# Nanobody mutants against a Lonsdalea britannica NAD(P)-binding domain-containing protein

The target was an NAD(P)-binding domain-containing protein from Lonsdalea britannica, possibly a single domain of it.

Target sequence: MTKHISLVGVGVLGKAIALRLRQCQYTLSLYNRTASKAEALTGSGVHAVSSLSQLLTRKAPIILICLTDAQATKTLFCTPEIKNKLEECQPLIVNISTIGPQDSQHMEAFFQRHGAHYVEAPFPGAPKARAPANWLAG

Starting nanobody, numbered sequentially along the chain: QVQLQESGGGLVQAGGSLRLSCAASGSTSSINSVGWYRQAPGKQRELVAVIGGDLGFYADSVKGRFTISRDNAKNTVYLQMDSLRPEDTAVYYCNARLAYSPKGSYWGQGTQVTVSS

Backbone model:
């Protein structure tokens, strides 16, 4: 029940992350600009949603961002509705993308201002706290 | 509404280890994530590690040396700090983010970690 993760971006890396998280028995909520990529992964415990707003309504405690650049992330998250939902949900935001230092600072400030923990963990960020599964081994 | 109490700080020589604890009480089932932050004198507070569910994430400066973990039965989050350096000297704070809490993050009062050379 507490193993719910939302994923923004289901490109090559995002798909690999989603498949690995399913092996670790996480329930997933997926959003992708090209909806068919998220829908292709639907199944037991995996739900595709049509918007970031809908993704946030599912209230996963962790949201992974796997987008190609910081501008795509800013464009997607910088609306009044999304800001309000972040403040309500208070999620952990993990940005898996590699971005430059200025964009990194702006992103951290934005999410923390709106109630979220924010961390950048470019693949692979293997947390040692997990018992049976590495974040993304190999 | 949660209360957080840090413990486990102290004085240690460089290369040594400490284990910090963040014990949570109150409405702990609403906690989405717990982060450890640190603040050295004259510096801005910075995120060190964060745990959400069973997944831990780390700042680059501590990767490979620090490990965050959770014991749900004790409502406690731990920060195991190995291979400590003088640069790790700071007050360490835990912070919890709760769903449905008004603008809510909840901070502990902090625990001092001092690493001597």
């Amino acid at each position: 029940m507490t193993k719910h993760i939302s994923l923004v971006g289901v490109g090559v890396l995002g798909k690999a992350i989603a498949l690995r998280l399913r092996q670790c028995q996480y329930t997933l909520s997926l959003y992708n600009r090209t909806a068919s990529k998220a829908e292709a992964l639907t199944g037991s415990g995996v739900h595709a949603v049509s918007s970031l707003s809908q993704l946030l309504t599912r209230k996963a405690p962790i949201i992974l961002i796997c987008l190609t650049d910081a501008q795509a992330t800013k464009t997607l998250f910088c609306t009044p509705e999304i800001k309000n939902k972040l403040e309500e949900c208070q999620p952990l935001i993990v940005n898996i993308s590699t971005i430059g230092p200025q964009d990194s600072q702006h992103m951290e400030a934005f999410f923390q201002r709106h109630g979220a923990h924010y961390v950048e963990a470019p693949f692979p960020g293997a947390p040692k706290a997990r018992a049976p599964a590495n974040w993304l081994a190999g | 509404q949660v209360q957080l109490q840090e413990s486990g700080g102290g004085l240690v020589q460089a290369g040594g280890s400490l284990r910090l604890s963040c014990a949570a009480s109150g409405s702990t089932s609403s906690i989405n994530s717990v982060g450890w932050y640190r603040q050295a004198p004259g510096k801005q507070r910075e995120l060190v590690a964060v745990i959400g569910g069973d997944l831990g994430f780390y700042a680059d400066s501590v990767k490979g040396r620090f490990t965050i973990s959770r014991d749900n039965a004790k409502n406690t989050v731990y920060l195991q700090m190995d291979s400590l350096r003088p640069e790790d000297t700071a007050v360490y704070y835990c912070n919890a983010r709760l769903a449905y809490s008004p603008k809510g993050s909840y901070w502990g009062q902090g625990t001092q970690v001092t690493v001597s050379s």

All structures were computer models, and the binding effects were predicted from them, not measured.

## 1. V34→I and K103→R

With V34→I in CDR1 and K103→R in CDR3, predicted binding was stronger than for the starting nanobody. Position 34 still only grazed target H117, and R103 lost the lysine's faint contact with target Q90. Binder L55 gained packing against target L136, while binder R97 lost a hydrogen bond to the target G115 backbone. These shifts did not clearly explain the gain. The mutant became the template, the design on which further swaps were made.

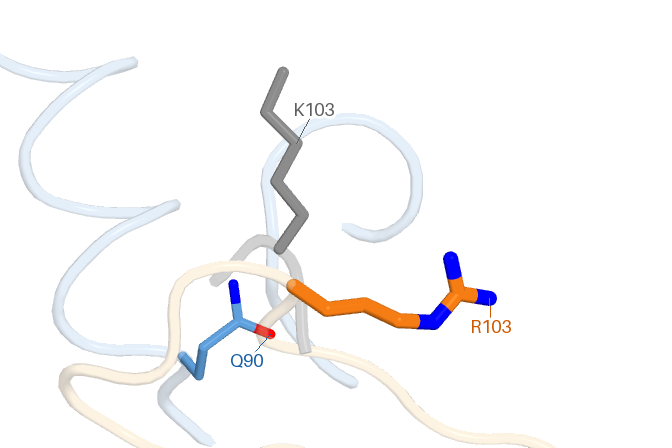
K103→R is shown near target Q90, with the old side chain gray, the new one orange and target residues blue. Here and below, any dashes link polar atoms that lie close in one sampled model; only those that persist from model to model count as bonds in the text.

## 2. G35→K and F57→Y

Combining G35→K in CDR1 with F57→Y in CDR2 made predicted binding much weaker, and the template was kept. No reliable binding pose emerged. F57 had lain against target L92, V94, V119 and W135, a hydrophobic patch where a hydroxyl might be costly to bury. A long, charged lysine might also have crowded target H117, which G35 had just brushed.

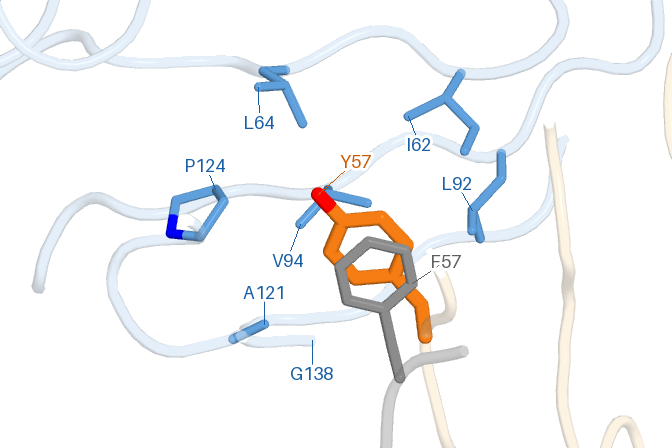
F57→Y is shown with target residues including I62, L64, L92 and V94.

## 3. N32→I and I34→Y

The CDR1 swaps N32→I and I34→Y gave much weaker predicted binding and were dropped. I32 still packed against target P61, but its nonpolar side chain could not reproduce the asparagine's hydrogen bonds to the target backbone at C89 and Q90. Y34 found no stable contact, and the nanobody shifted. Losing that polar anchor was a plausible cause.

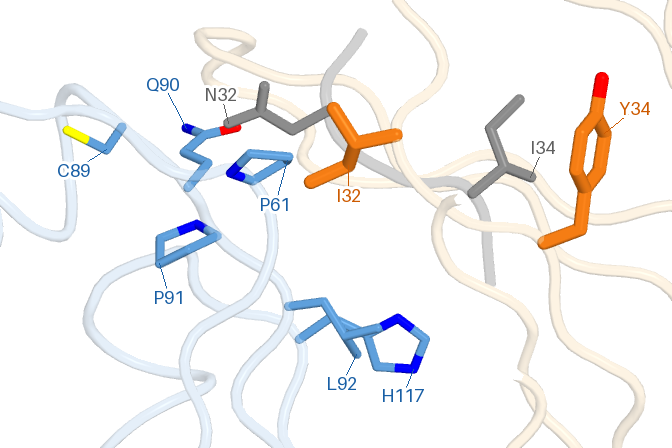
N32→I and I34→Y are shown with target P61, C89, Q90 and H117.

## 4. S33→Y and I51→S

For S33→Y in CDR1 with I51→S in CDR2, predicted binding was much weaker, so the template stood. The tyrosine hydrogen-bonded to the target Q90 backbone and packed against P91 and L92, whereas S51 gave up the isoleucine's contact with target A137. In the shifted pose, binder N32 lost its bond to Q90 and binder V50 left target H117 and V119. The new contacts apparently came at the expense of established ones.

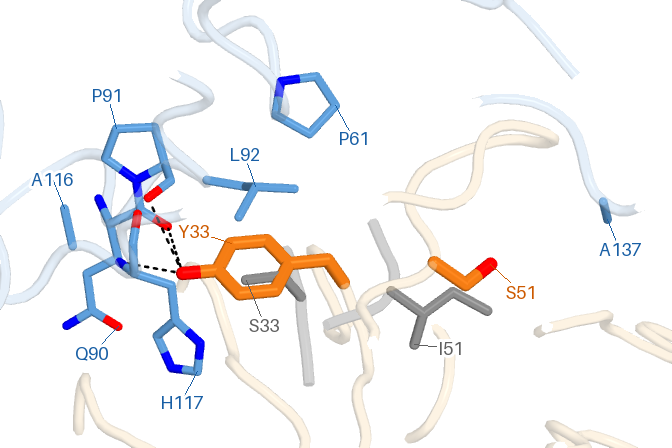
S33→Y and I51→S are shown with target Q90, P91, L92 and A137.

## 5. F57→M and R97→L

The mutant carrying F57→M in CDR2 and R97→L in CDR3 was predicted to bind much more weakly and was set aside. Both new side chains kept their predecessors' target partners: the hydrophobic patch for M57, and Q90, G115, A116 and H117 for L97. However, binder Y37 lost its hydrogen bond to H117, and binder N95 its packing there. Touching the same residues may not have meant fitting them equally well.

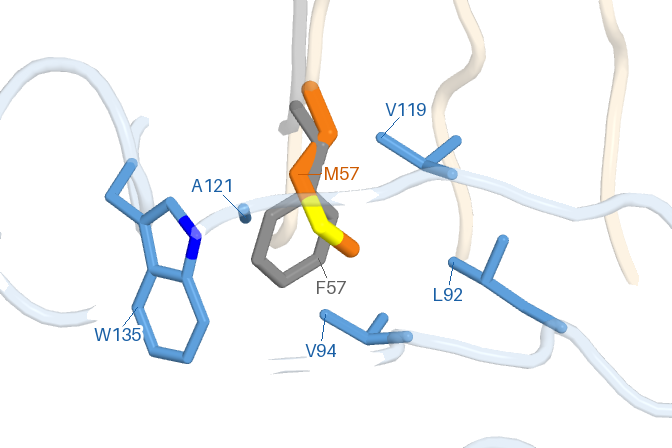
F57→M is shown with target L92, V94, V119, A121 and W135.

## 6. L98→A and A99→L

Two adjacent CDR3 swaps, L98→A and A99→L, produced stronger predicted binding and a new template. Position 98 only skimmed target Q90 with either side chain. L99 kept the alanine's contact with target C89 and also reached K59, and binder R97 regained its hydrogen bond to the target G115 backbone. Moving the bulk one position along may have seated the loop better.

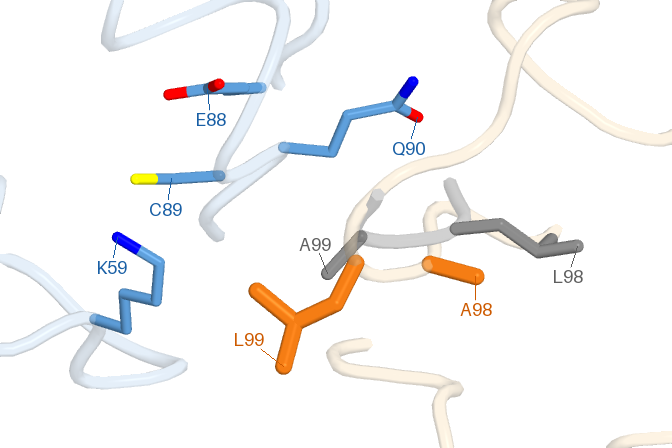
L98→A and A99→L are shown with target K59, E88, C89 and Q90.

## 7. S33→H and F57→V

After S33→H in CDR1 and F57→V in CDR2, predicted binding was much weaker, and neither swap was kept. The mutant could not be placed on the target with confidence. Valine was probably too short to span the hydrophobic patch, where F57 now also touched target A121. Histidine may have been too large for the serine's place against target L92.

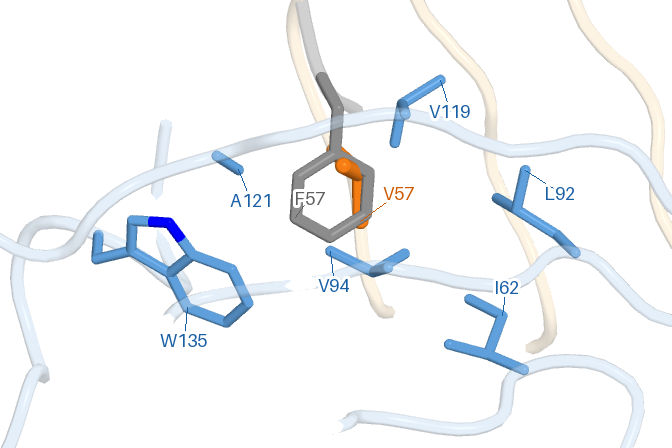
F57→V is shown with target L92, V94, V119, A121 and W135.

## 8. G56→E and F57→L

Predicted binding with the CDR2 swaps G56→E and F57→L was much weaker, leaving the template unchanged. The backbone hydrogen bond between G56 and target W135 disappeared, and L57 retained only target V94 from the patch. Binder N32 moved from target C89 and Q90 to T2 as the pose shifted. Hydrophobicity alone seemed insufficient at 57, although the glutamate could share the blame.

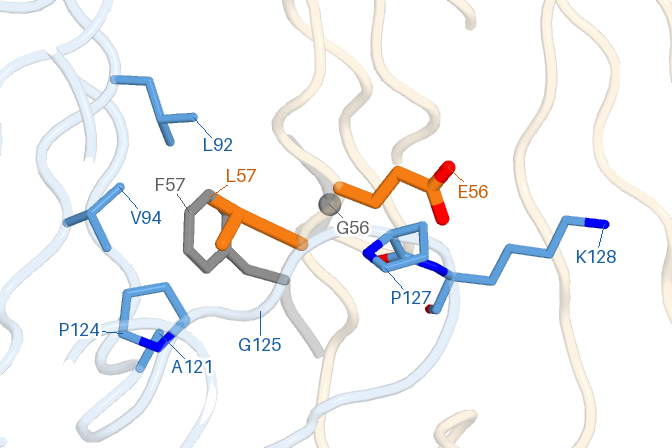
G56→E and F57→L are shown with target residues including L92, V94 and A121.

## 9. R97→Y and A98→V

Introducing R97→Y and A98→V into CDR3 led to weaker predicted binding, and the mutant was not pursued. The nanobody adopted a different pose. Y97 packed against target P61 and C89 and bonded to the C89 backbone, abandoning the arginine's site at Q90 and G115 to H117. V98 made no lasting contact. The arginine's reach may have helped hold the earlier orientation.

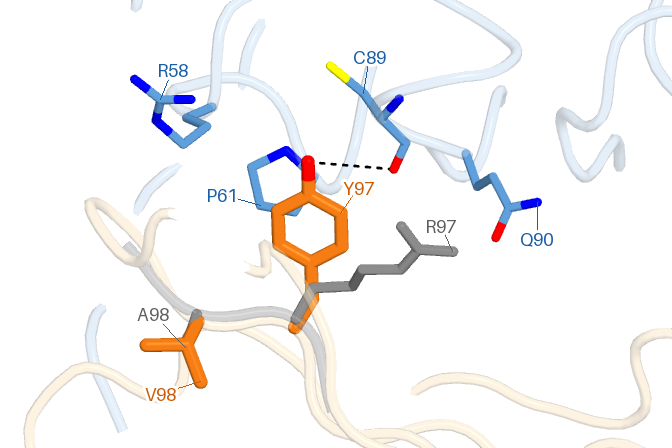
R97→Y and A98→V are shown with target R58, P61, C89 and Q90, with the old binder overlaid on the new pose.

## 10. G53→L and S101→Q

With G53→L in CDR2 and S101→Q in CDR3, predicted binding was stronger, and this mutant became the template. Where glycine had hardly reached the target, leucine packed against M1, K3, P61 and I62, plausibly filling unused space. Q101 lost the serine's backbone hydrogen bond to target Q90, and binder G56 lost its bond to target W135. In the shifted pose, however, binder R97 bonded to Q90 and the target Q112 backbone, and binder R103 to the target E87 backbone. Neither swap was tested alone.

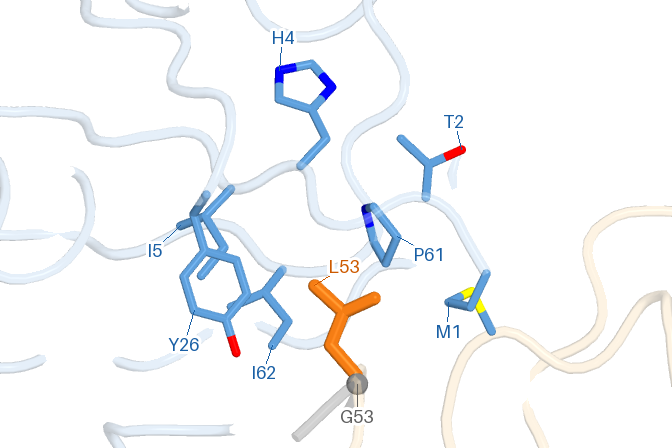
G53→L is shown with target residues including M1, P61 and I62.

## 11. L55→P and A98→S

The pairing of L55→P in CDR2 with A98→S in CDR3 was rejected, as predicted binding was much weaker. Modelling gave no dependable pose. L55 had nestled against target Y26, I62 and W135, and proline would both shorten that hydrophobic reach and constrain the loop. A98 had only brushed target Q90, so its contacts offered little explanation.

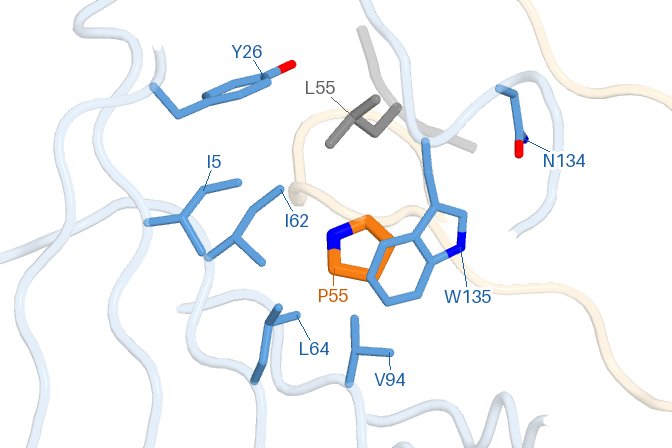
L55→P is shown with target Y26, I62 and W135, with the mutant overlaid on the template's pose.

## 12. S33→E and R97→L

S33→E in CDR1 together with R97→L in CDR3 yielded much weaker predicted binding, and the template was retained. Again the pose was uncertain. Leucine could not supply the arginine's hydrogen bonds to target Q90 and Q112, and glutamate would bring a charge close to the hydrophobic target L92. Either might have disrupted the interface.

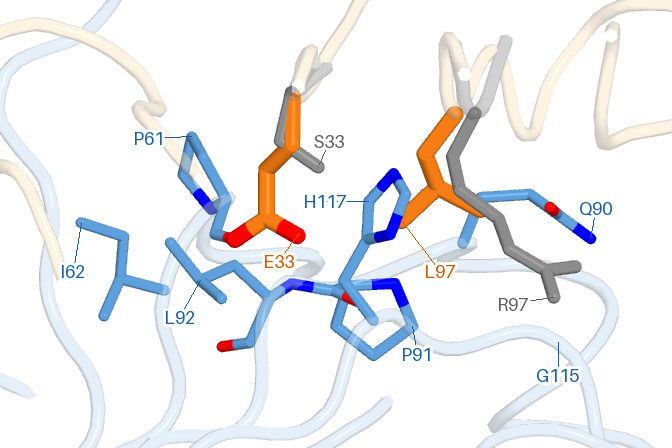
S33→E and R97→L are shown with target Q90, L92, G115 and H117, with the mutant overlaid on the template's pose.

## 13. G52→A and S105→G

The swaps G52→A in CDR2 and S105→G in CDR3 left predicted binding much weaker and were discarded. A52 packed against target I62, which glycine had only grazed, while position 105 stayed marginal to target Q90. The nanobody shifted, separating binder N32 from the Q90 backbone, V50 from target V119 and N95 from target H117. Even a methyl group may have been too much at 52, or G105 may have loosened CDR3.

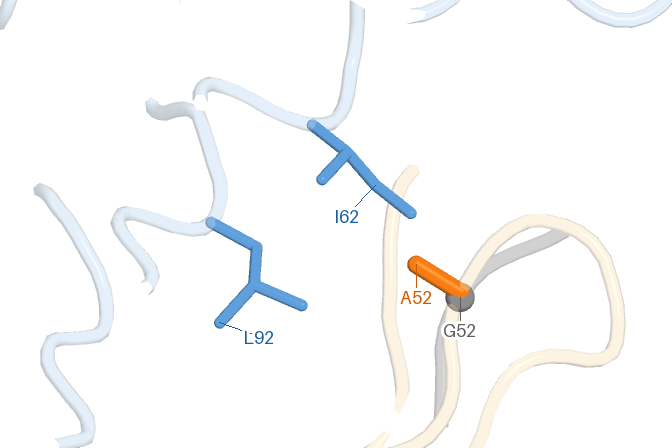
G52→A is shown with target I62 and L92.

## 14. S33→Y and L53→I

When S33→Y in CDR1 was paired with L53→I in CDR2, predicted binding was much weaker, so the template stayed. I53 touched target M1, T2 and K3 but no longer P61 or I62. As in mutant 4, Y33 bonded to the target Q90 backbone while the pose shifted and binder N32 lost its bond there, this time along with the one to C89. The repetition suggested that tyrosine displaced N32.

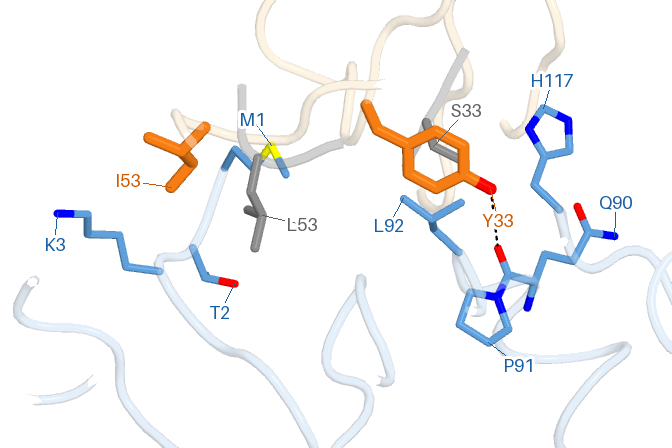
S33→Y and L53→I are shown with target M1, K3, Q90, P91 and L92.

## 15. G35→L and S105→T

A mutant with G35→L in CDR1 and S105→T in CDR3 had much weaker predicted binding and went no further. L35 packed against target H117, but framework residue Y37 lost its packing there, and binder N32 moved from target C89 and Q90 to P61. T105 had no consistent partner. Like the earlier lysine, leucine may have taken up room that H117 needed.

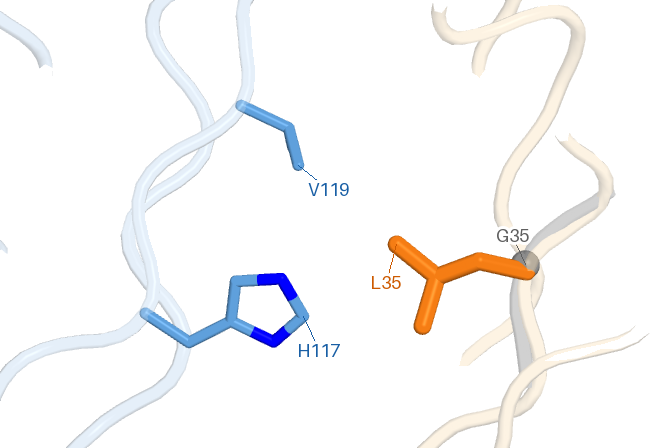
G35→L is shown with target H117 and V119, with the old binder overlaid on the new pose.

## 16. R97→H and G104→L

In CDR3, R97→H and G104→L resulted in much weaker predicted binding, and both were dropped. H97 bonded to the target Q90 backbone and packed against H117, but lost the arginine's contacts with Q112, G115 and A116, probably for lack of length. L104 made no stable contact. The pose shifted, again costing binder N32 its bonds to target C89 and Q90.

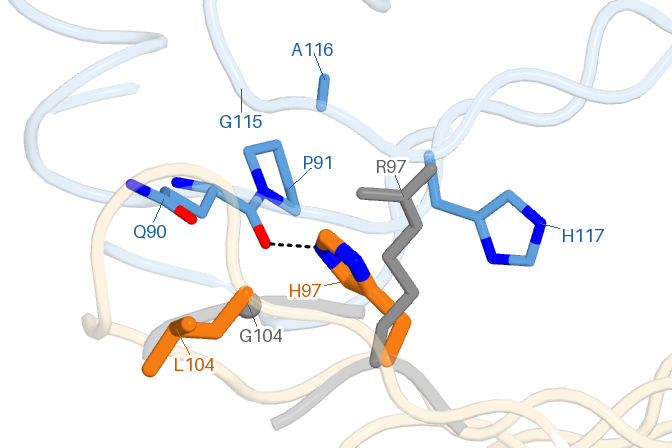
R97→H and G104→L are shown with target Q90, G115, A116 and H117, with the old binder overlaid on the new pose.

## 17. L99→V and R103→P

With the CDR3 swaps L99→V and R103→P, predicted binding was essentially unchanged, and the template was kept. V99 only grazed target C89, and P103 gave up the arginine's hydrogen bond to the target E87 backbone and its packing against E88 and Q90. Binder L53 gained contact with target Y26. The lost contacts thus appeared dispensable, unless that gain offset them.

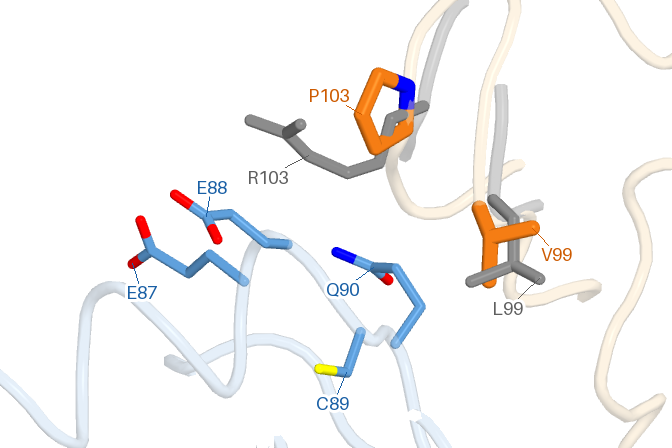
L99→V and R103→P are shown with target E87, E88, C89 and Q90.

## 18. I34→V and A98→L

Restoring two starting residues, through I34→V in CDR1 and A98→L in CDR3, made predicted binding much weaker, and the template stood. Neither position had more than a faint target contact before or after. Yet the pose shifted, binder N32 lost its bonds to target C89 and Q90, and binder Y37 stopped packing against target H117. The swaps may have acted indirectly, through loop shape.

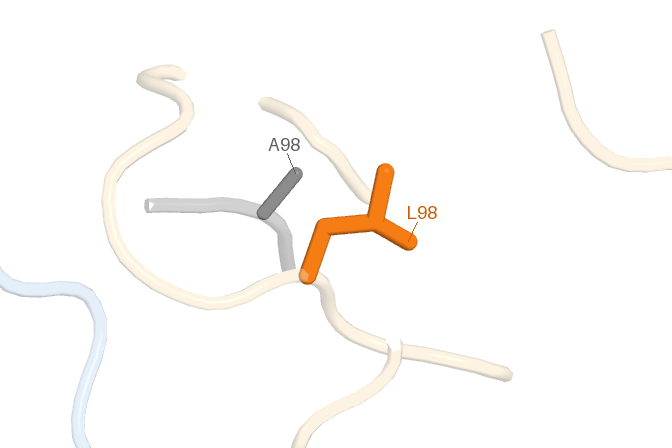
A98→L is shown, with no target residue close enough to be drawn.

## Final design and target preferences

Mutant 10 was the best design, carrying V34→I, G53→L, L98→A, A99→L, S101→Q and K103→R. Its interface was modelled with confidence, and its predicted binding was much stronger than that of the starting nanobody.

Final sequence: QVQLQESGGGLVQAGGSLRLSCAASGSTSSINSIGWYRQAPGKQRELVAVIGLDLGFYADSVKGRFTISRDNAKNTVYLQMDSLRPEDTAVYYCNARALYQPRGSYWGQGTQVTVSS

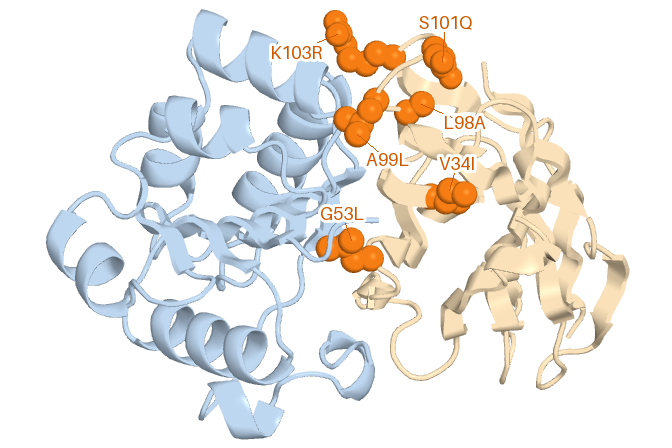
The final complex is shown with the target pale blue, the binder pale orange and side chains that differ from the start as orange spheres.

Because swaps came in pairs, preferences at single positions remained inferences. The predictions favored a hydrophobic CDR2, with F57 on target L92, V94, V119 and W135, L55 against Y26, I62 and W135, and L53 beside P61 and I62. Binder L47 and V50 extended this packing at target V119. They also favored polar anchors: binder N32 on the target C89 and Q90 backbone, Y37 and N95 on target H117, and the long R97 reaching target Q90 and Q112. Binder positions 99 and 103 appeared more tolerant.

Around these anchors, the predictions favored small binder residues, namely S33, G35, G52 and A98, together with isoleucine at 34. The changes to avoid were replacing F57 or R97, removing the hydrogen bonds of N32, and adding bulk that won a local contact but moved the nanobody off its established ones.